Designing a minibinder for a Pseudomonas DUF6966 domain-containing protein

The target is a DUF6966 domain-containing protein from Pseudomonas: MNNYESAVLVLEEMATLLDMAGIRDWAEGLRRVGSYSESEATVLYSAVLRMYGGSGSLSDIVLYHDGKLLKAENDRFDELRSKLYLICR

The starting binder is: SKEEVKRRARAALRELIAKYSKLYREGKVDLDAMAKEIEPIVNKFGKLLDDDELANILRGVLSDLKVPKPLAMHIGRVVYKFMQKLRQ

Structure prediction before any mutation:
Amino acid sequence: MNNYESAVLVLEEMATLLDMAGIRDWAEGLRRVGSYSESEATVLYSAVLRMYGGSGSLSDIVLYHDGKLLKAENDRFDELRSKLYLICR
Amino acid sequence: SKEEVKRRARAALRELIAKYSKLYREGKVDLDAMAKEIEPIVNKFGKLLDDDELANILRGVLSDLKVPKPLAMHIGRVVYKFMQKLRQ
Repeated sequence: MNNYESAVLVLEEMATLLDMAGIRDWAEGLRRVGSYSESEATVLYSAVLRMYGGSGSLSDIVLYHDGKLLKAENDRFDELRSKLYLICR
Repeated sequence: SKEEVKRRARAALRELIAKYSKLYREGKVDLDAMAKEIEPIVNKFGKLLDDDELANILRGVLSDLKVPKPLAMHIGRVVYKFMQKLRQ
């Protein structure tokens, strides 16, 4: 599986986890970026990398549901967030 | 008592977060310094409260003080990371 295909799959799994936590604006944003075609891969990578900077960015997301921490989902999201960065850098 | 622990955790977080909320609005926040001040609070109260209890107290303080969303998210992440570290 090439980097573009990996990034798209990671983005969709992250968006699913964000939906579970009710963070719909980020889920929509990740899916929108994931809809770039393979010929647009460079655009996809740049858009993703811009999400990691600054307070309130993708880097700062913590997943909750009904006031409770989603421990397993946070562990998975942390793993995916690190993987996505390495794919796109 | 558990209620006394919660009251003390809320007071400590409120004092710190009010300070950094003000600095943030002035464009003067030092996020590394803030993290260094958060860590001992999490270490102290995380030993006495579970993750959900501490997270709920934090979210209440952030809401009560109307902390700007980017700063509130970052504080939440910092507390979460220190809670993870404490549980290892």

None of these binders has been made or tested, so every structure and binding effect described here is a computed prediction.

What happens with L31K, which trades leucine for lysine in helix 2 of the binder?

Prediction: The variant underperforms the starting design by a wide margin in silico. L31 only grazes the target's S55, and with lysine the binder has no reliable placement on the target. So slight a contact does not explain the loss. The starting design remains the current lead.

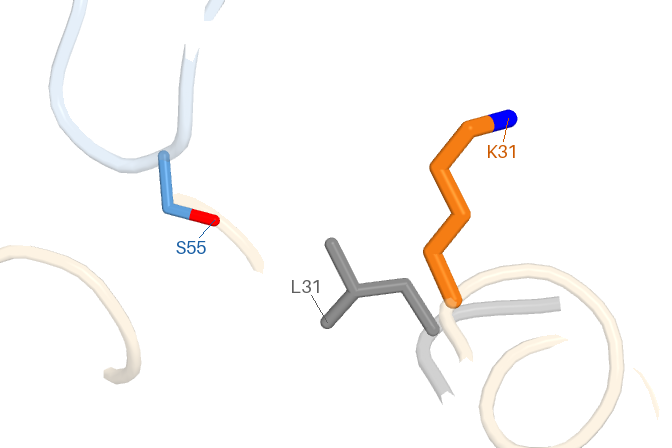
L31K is overlaid on the lead's pose near target S55, with the old side chain gray, the new one orange and the target blue. Throughout, dashed lines are the polar contacts of just the one model drawn; the text goes by what most predictions agree on, which may be fewer bonds.

How does M73Y, an aromatic replacement in the binder's helix 4, fare?

Prediction: The predicted effect is strongly negative. M73 rests against the target's G56 and D60, while the tyrosine variant yields no trustworthy complex. A flexible methionine can follow the surface next to a glycine, and a broad, rigid ring may be unable to.

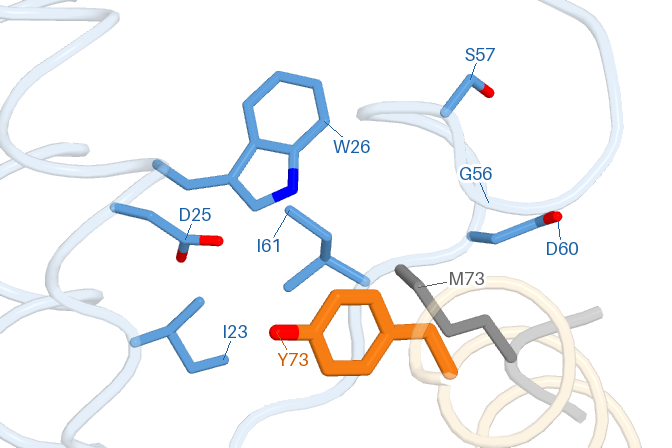
M73Y is shown with target residues including W26, G56, D60 and I61.

What about M73L+Y80T, both in helix 4?

Prediction: The pair greatly underperforms in silico. In the current lead, M73 meets the target's G56 and D60, and Y80 lies against its V62, L69 and N74. The variant has no dependable pose. Leucine's branching or threonine's short reach could be responsible, and this variant cannot separate them.

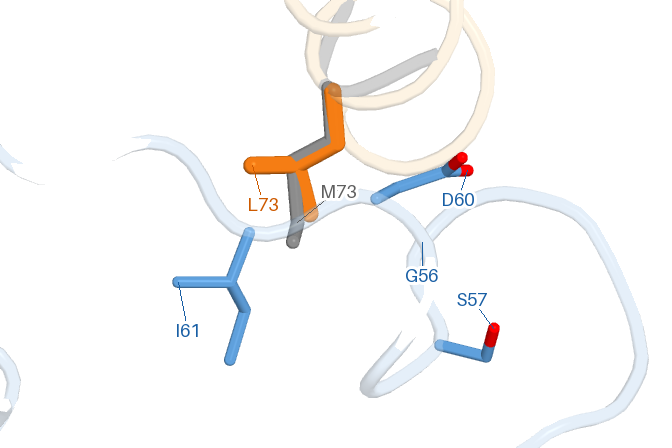
M73L is overlaid on the lead's pose beside target G56, S57, D60 and I61.

What does G76L do by adding a side chain in helix 4?

Prediction: It has a large negative predicted effect. G76 just brushes the target's V62, and with leucine the binder's position becomes uncertain. Leucine generally suits a helix better than glycine, but here the helix may need the clearance to approach the target.

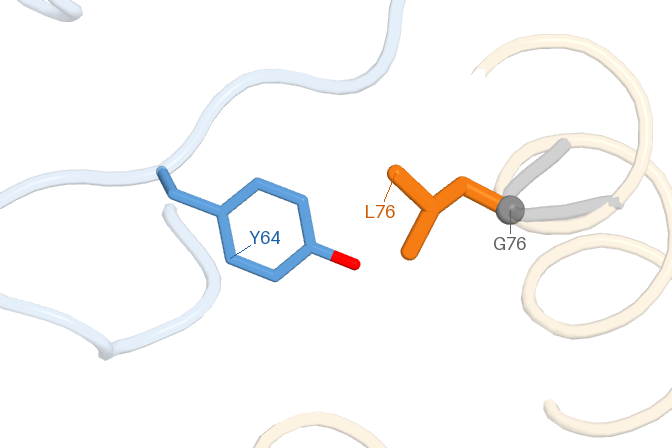
G76L is overlaid on the lead's pose near target Y64.

How does the binder respond to Q84R, near the end of helix 4?

Prediction: It underperforms badly in silico. Q84 makes only glancing contact with the target's D75 and D78. Arginine looks like a natural partner for these acids, yet no credible complex emerges. The contacts leave this unexplained.

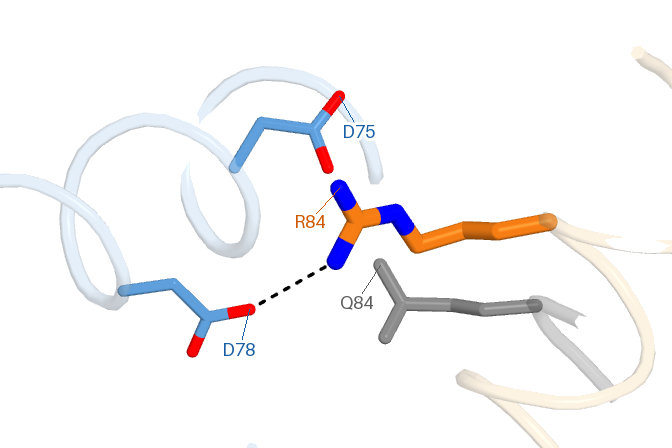
Q84R is shown with target D75 and D78.

What follows from R77L, which swaps a charged residue in helix 4 for a hydrophobic one?

Prediction: The predicted effect is negative and large. R77 donates a hydrogen bond to the backbone of the target's S59, lies along its D60 and V62, and forms a salt bridge with its D78, despite the like charge of target R81 nearby. Leucine cannot supply the polar interactions, which probably explains why the variant finds no settled pose.

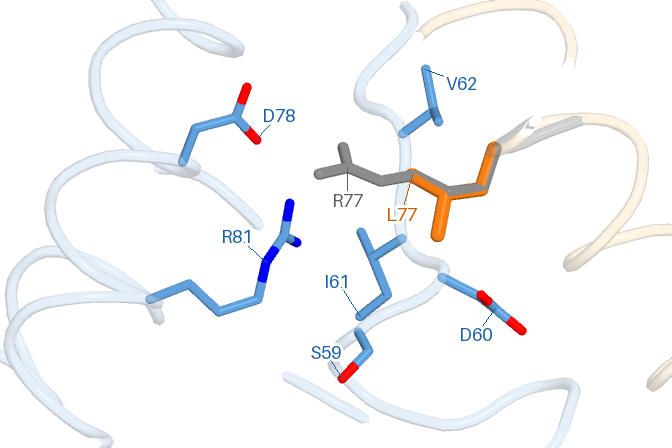
R77L is overlaid on the lead's pose among target S59, D60, V62, D78 and R81.

How does Y80N, which puts a small amide in helix 4, compare with the current lead?

Prediction: It heavily underperforms in silico. The Y80 ring covers the target's V62, L69 and N74, whereas the asparagine variant cannot be placed with confidence. A short, polar side chain is probably a poor match for this largely hydrophobic patch.

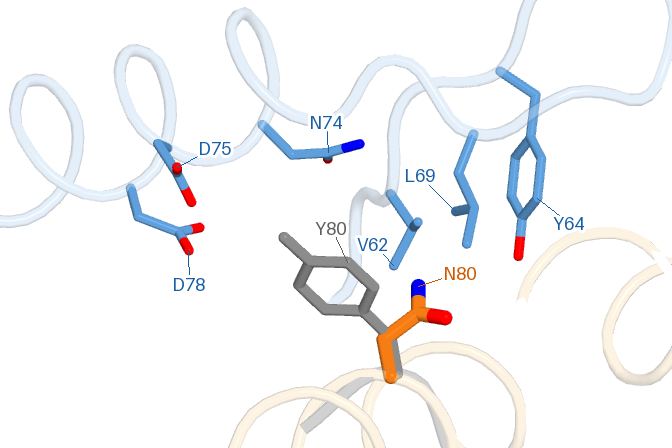
Y80N is overlaid on the lead's pose near target V62, L69 and N74.

What is the result of R77M, which puts an unbranched, neutral side chain in helix 4?

Prediction: The predicted effect is strongly negative, and no reliable pose remains. Methionine keeps some of arginine's reach and flexibility, but cannot replace its bonds to the target's S59 and D78. Together with R77L, this suggests that hydrophobic contact alone is not enough here.

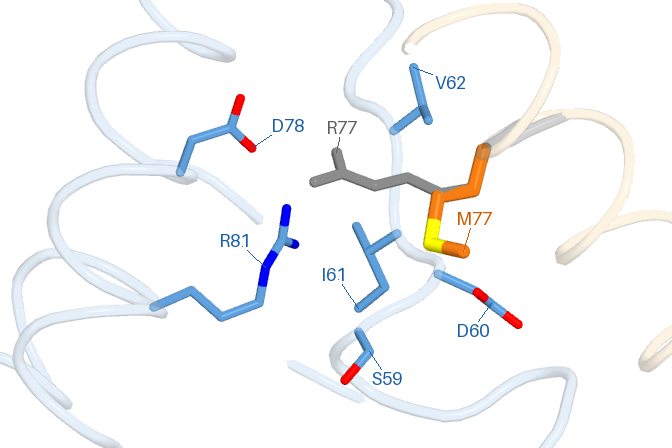
R77M is overlaid on the lead's pose among target S59, D60, V62, D78 and R81.

What does A55R do in the binder's helix 3?

Prediction: The variant underperforms by a large margin in silico. A55 sits against the target's Y64, and arginine leaves the complex poorly defined. A long, charged side chain may be hard to accommodate between that ring and the nearby target L69.

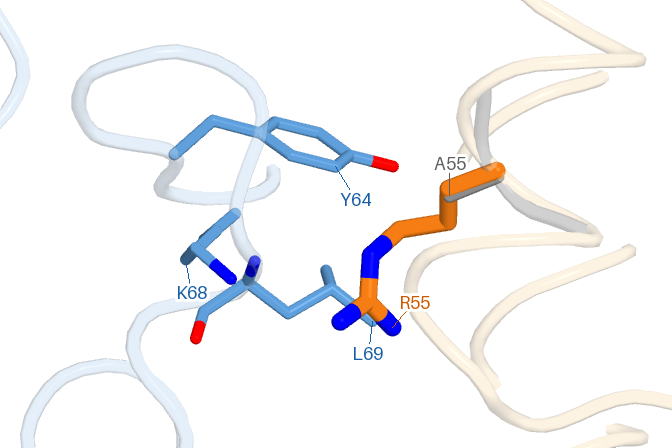
A55R is overlaid on the lead's pose beside target Y64, K68 and L69.

What about P40G+A55F, in helices 2 and 3 respectively?

Prediction: This variant far outperforms the starting design in silico and becomes the current lead, carrying both replacements forward. Where A55 met only the target's Y64, F55 also reaches its V62 and L69. Elsewhere, binder N56 gains a hydrogen bond to the backbone of target G67, and binder M73 gains contact with target I61. Position 40 has no lasting contact with the target as either proline or glycine. A ring filling the hydrophobic patch is a plausible explanation, but removing a proline could also reshape helix 2, and neither replacement is tried alone.

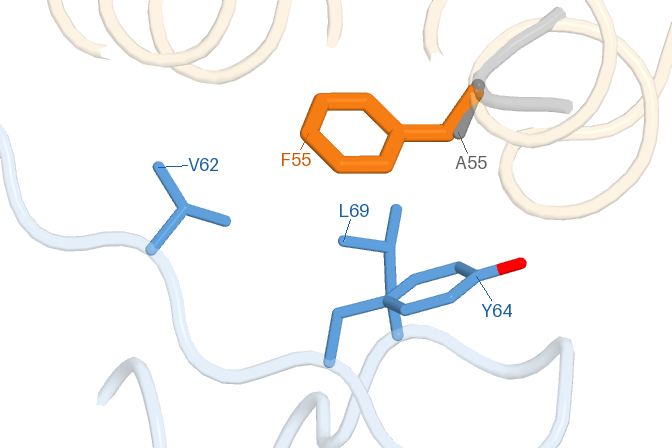
A55F is shown with target V62, Y64 and L69.

How does F55D+N56D, placing adjacent acids in helix 3, fare?

Prediction: The predicted effect is sharply negative. In the current lead, F55 covers the target's V62, Y64 and L69, while N56 hydrogen-bonds to its Y64 and the backbone of its G67. The variant has no convincing pose. Aspartate is costly to bury, and its charged side chain cannot donate a hydrogen bond as asparagine does, so either replacement could contribute.

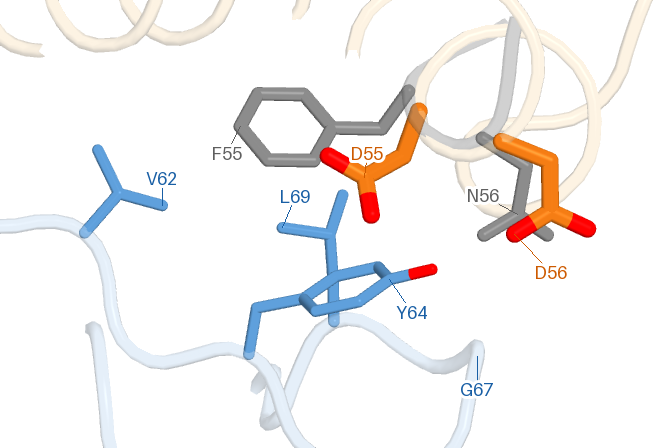
F55D+N56D is overlaid on the lead's pose beside target V62, Y64, G67 and L69.

What happens when M73S puts serine in helix 4?

Prediction: The variant greatly underperforms in silico. M73 now fits against the target's G56, D60 and I61, but serine only skims G56 and D60 and misses I61. Since the bulkier tyrosine also fares poorly, as does leucine in a paired replacement, the site seems to favor methionine's particular length and flexibility.

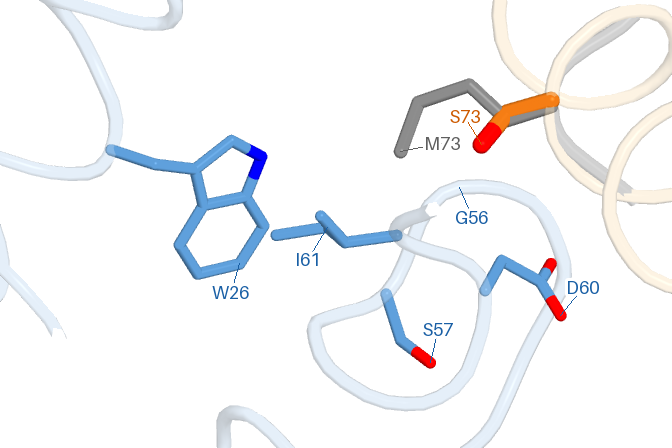
M73S is shown with target W26, G56, S57, D60 and I61.

What does D51Y bring to helix 3?

Prediction: It brings a large negative predicted effect. D51 scarcely reaches the target's L69, whereas Y51 lies against its L69 and K71, and binder Y80 gains a hydrogen bond to target D75. However, binder F55 and Y80 both lose contact with target V62, and binder N56 loses its bond to the backbone of target G67. The added contact at the edge appears to come at the expense of more valuable central ones.

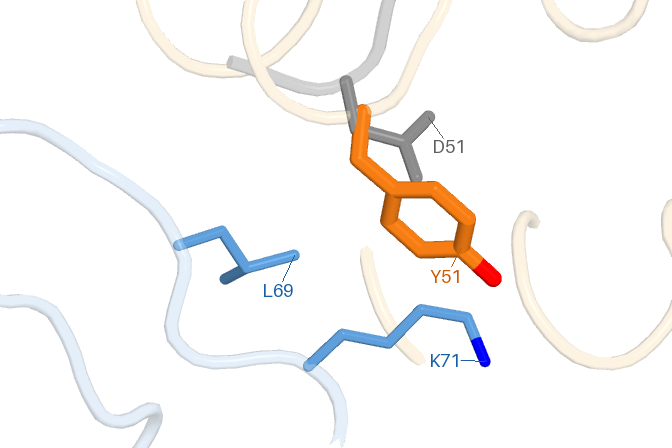
D51Y is shown with target L69 and K71.

How does D64E+M83R, spanning helices 3 and 4, compare?

Prediction: The pair underperforms markedly in silico, with no dependable placement. D64 has no persistent contact with the target, and M83 only brushes its L69. A new charge beside that leucine may be unfavorable, but these sparse contacts do not show which replacement matters.

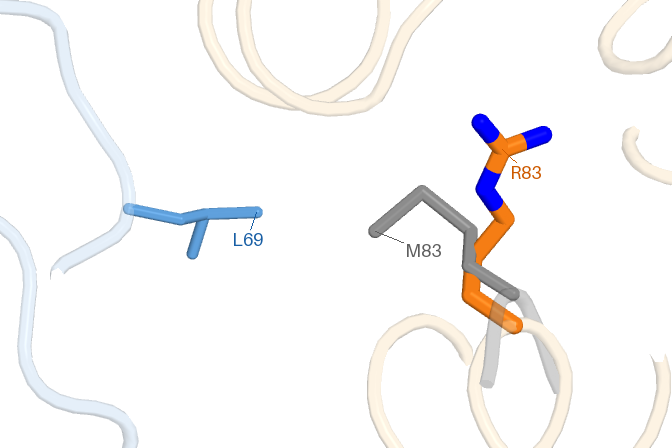
M83R is overlaid on the lead's pose near target L69.

What about F55V, which exchanges one hydrophobic residue for another in helix 3?

Prediction: The predicted effect is strongly negative. Valine keeps contact with the target's Y64 but gives up its V62 and L69. The hydrogen bonds from binder D52 and N56 to the target backbone at L69 and G67 also disappear. Unlike the paired variants, this one isolates phenylalanine's value in the current lead, and suggests that size and shape matter as well as hydrophobicity.

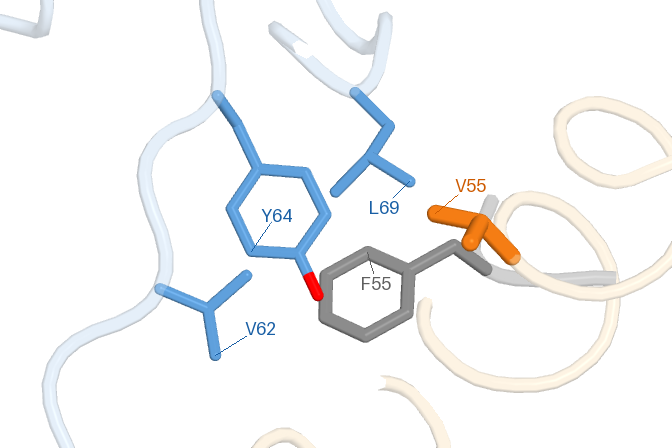
F55V is shown with target V62, Y64 and L69.

What is the effect of Y80F, which keeps the ring in helix 4 and removes its hydroxyl?

Prediction: The variant underperforms by a wide margin in silico. Phenylalanine could in principle cover the target's V62, L69 and N74 as tyrosine does, yet no reliable complex results. The hydroxyl may suit the polar rim around target N74, but it makes no clear hydrogen bond in the current lead, so the reason is uncertain.

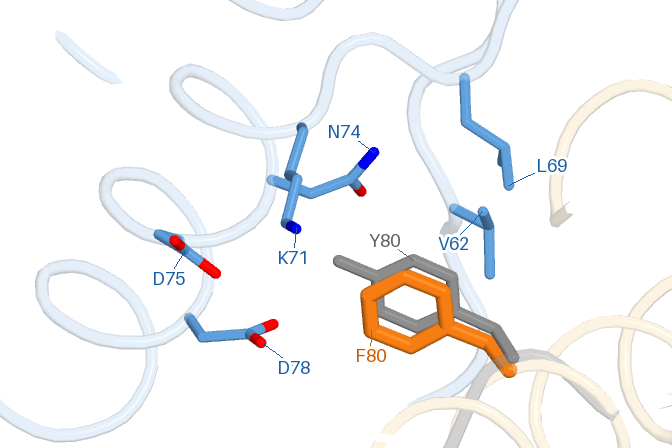
Y80F is overlaid on the lead's pose near target V62, L69, N74 and D75.

How does the binder respond to D51L+P70L, in helices 3 and 4?

Prediction: The predicted effect is large and negative, and the pose becomes uncertain. D51 has only marginal contact with the target's L69, while P70 nestles against its S55 and shares a backbone-to-backbone hydrogen bond with its G56. Losing proline's rigidity might disturb that close approach. However, D51Y shows that position 51 is also sensitive, so neither replacement can be singled out.

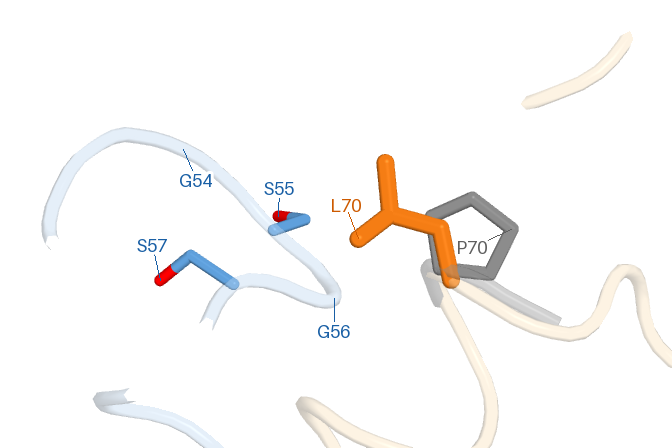
P70L is overlaid on the lead's pose beside target G54, S55, G56 and S57.

What does L31K do in helix 2 of the current lead, which carries P40G+A55F?

Prediction: The variant outperforms the current lead in silico and takes its place. Leucine's faint contact with the target's S55 becomes a hydrogen bond from lysine, whose long side chain ends in a good donor. The same replacement has a strongly negative predicted effect in the starting design. One reading is that this peripheral bond helps only once the rest of the interface is well seated, though the contacts do not establish why the outcome reverses.

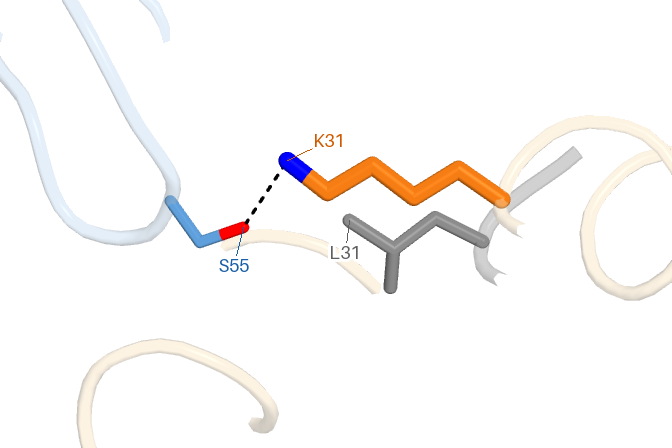
L31K is shown with target S55.

The best design overall carries L31K+P40G+A55F, has a confidently predicted interface and far outperforms the starting design in silico. Its sequence is: SKEEVKRRARAALRELIAKYSKLYREGKVDKDAMAKEIEGIVNKFGKLLDDDELFNILRGVLSDLKVPKPLAMHIGRVVYKFMQKLRQ

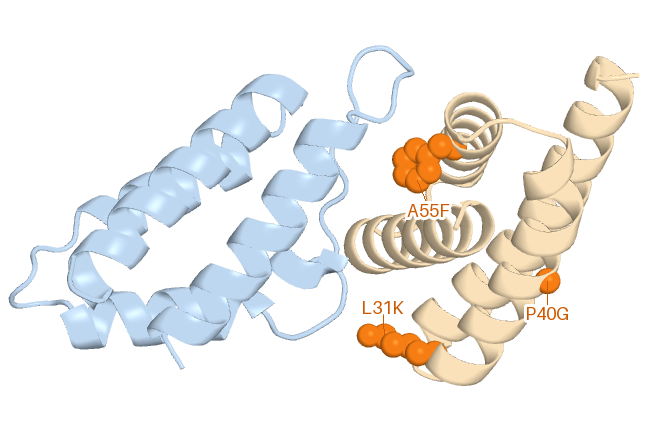
The whole final complex is shown with the target pale blue, the binder pale orange and the side chains that differ from the start as orange spheres.

The predictions favor a binder that covers the target's V62, Y64 and L69 from helices 3 and 4. Binder position 55 does best with a large aromatic residue, phenylalanine, and position 80 with tyrosine, hydroxyl included. Around this patch, binder D52 and N56 hydrogen-bond to the target's loop backbone, and binder R59 to target Y64.

Along helix 4, the predictions favor a flexible methionine at 73 against the target's G56, D60 and I61, glycine over leucine at 76, and arginine at 77 to engage the target's S59 and D78. The best design also keeps P70 against target S55 and G56, bonds H74 to target D60 and pairs K69 with target D25, although no variant isolates these residues. Lysine at binder position 31 is favored only with P40G+A55F in place.

The predictions argue against small or charged side chains at binder position 55, shrinking 73 or 80, adding bulk at 73 or 76, making 77 hydrophobic and placing arginine at 84. They also disfavor gaining contacts at the rim, as tyrosine at 51 does, while losing those with the target's V62.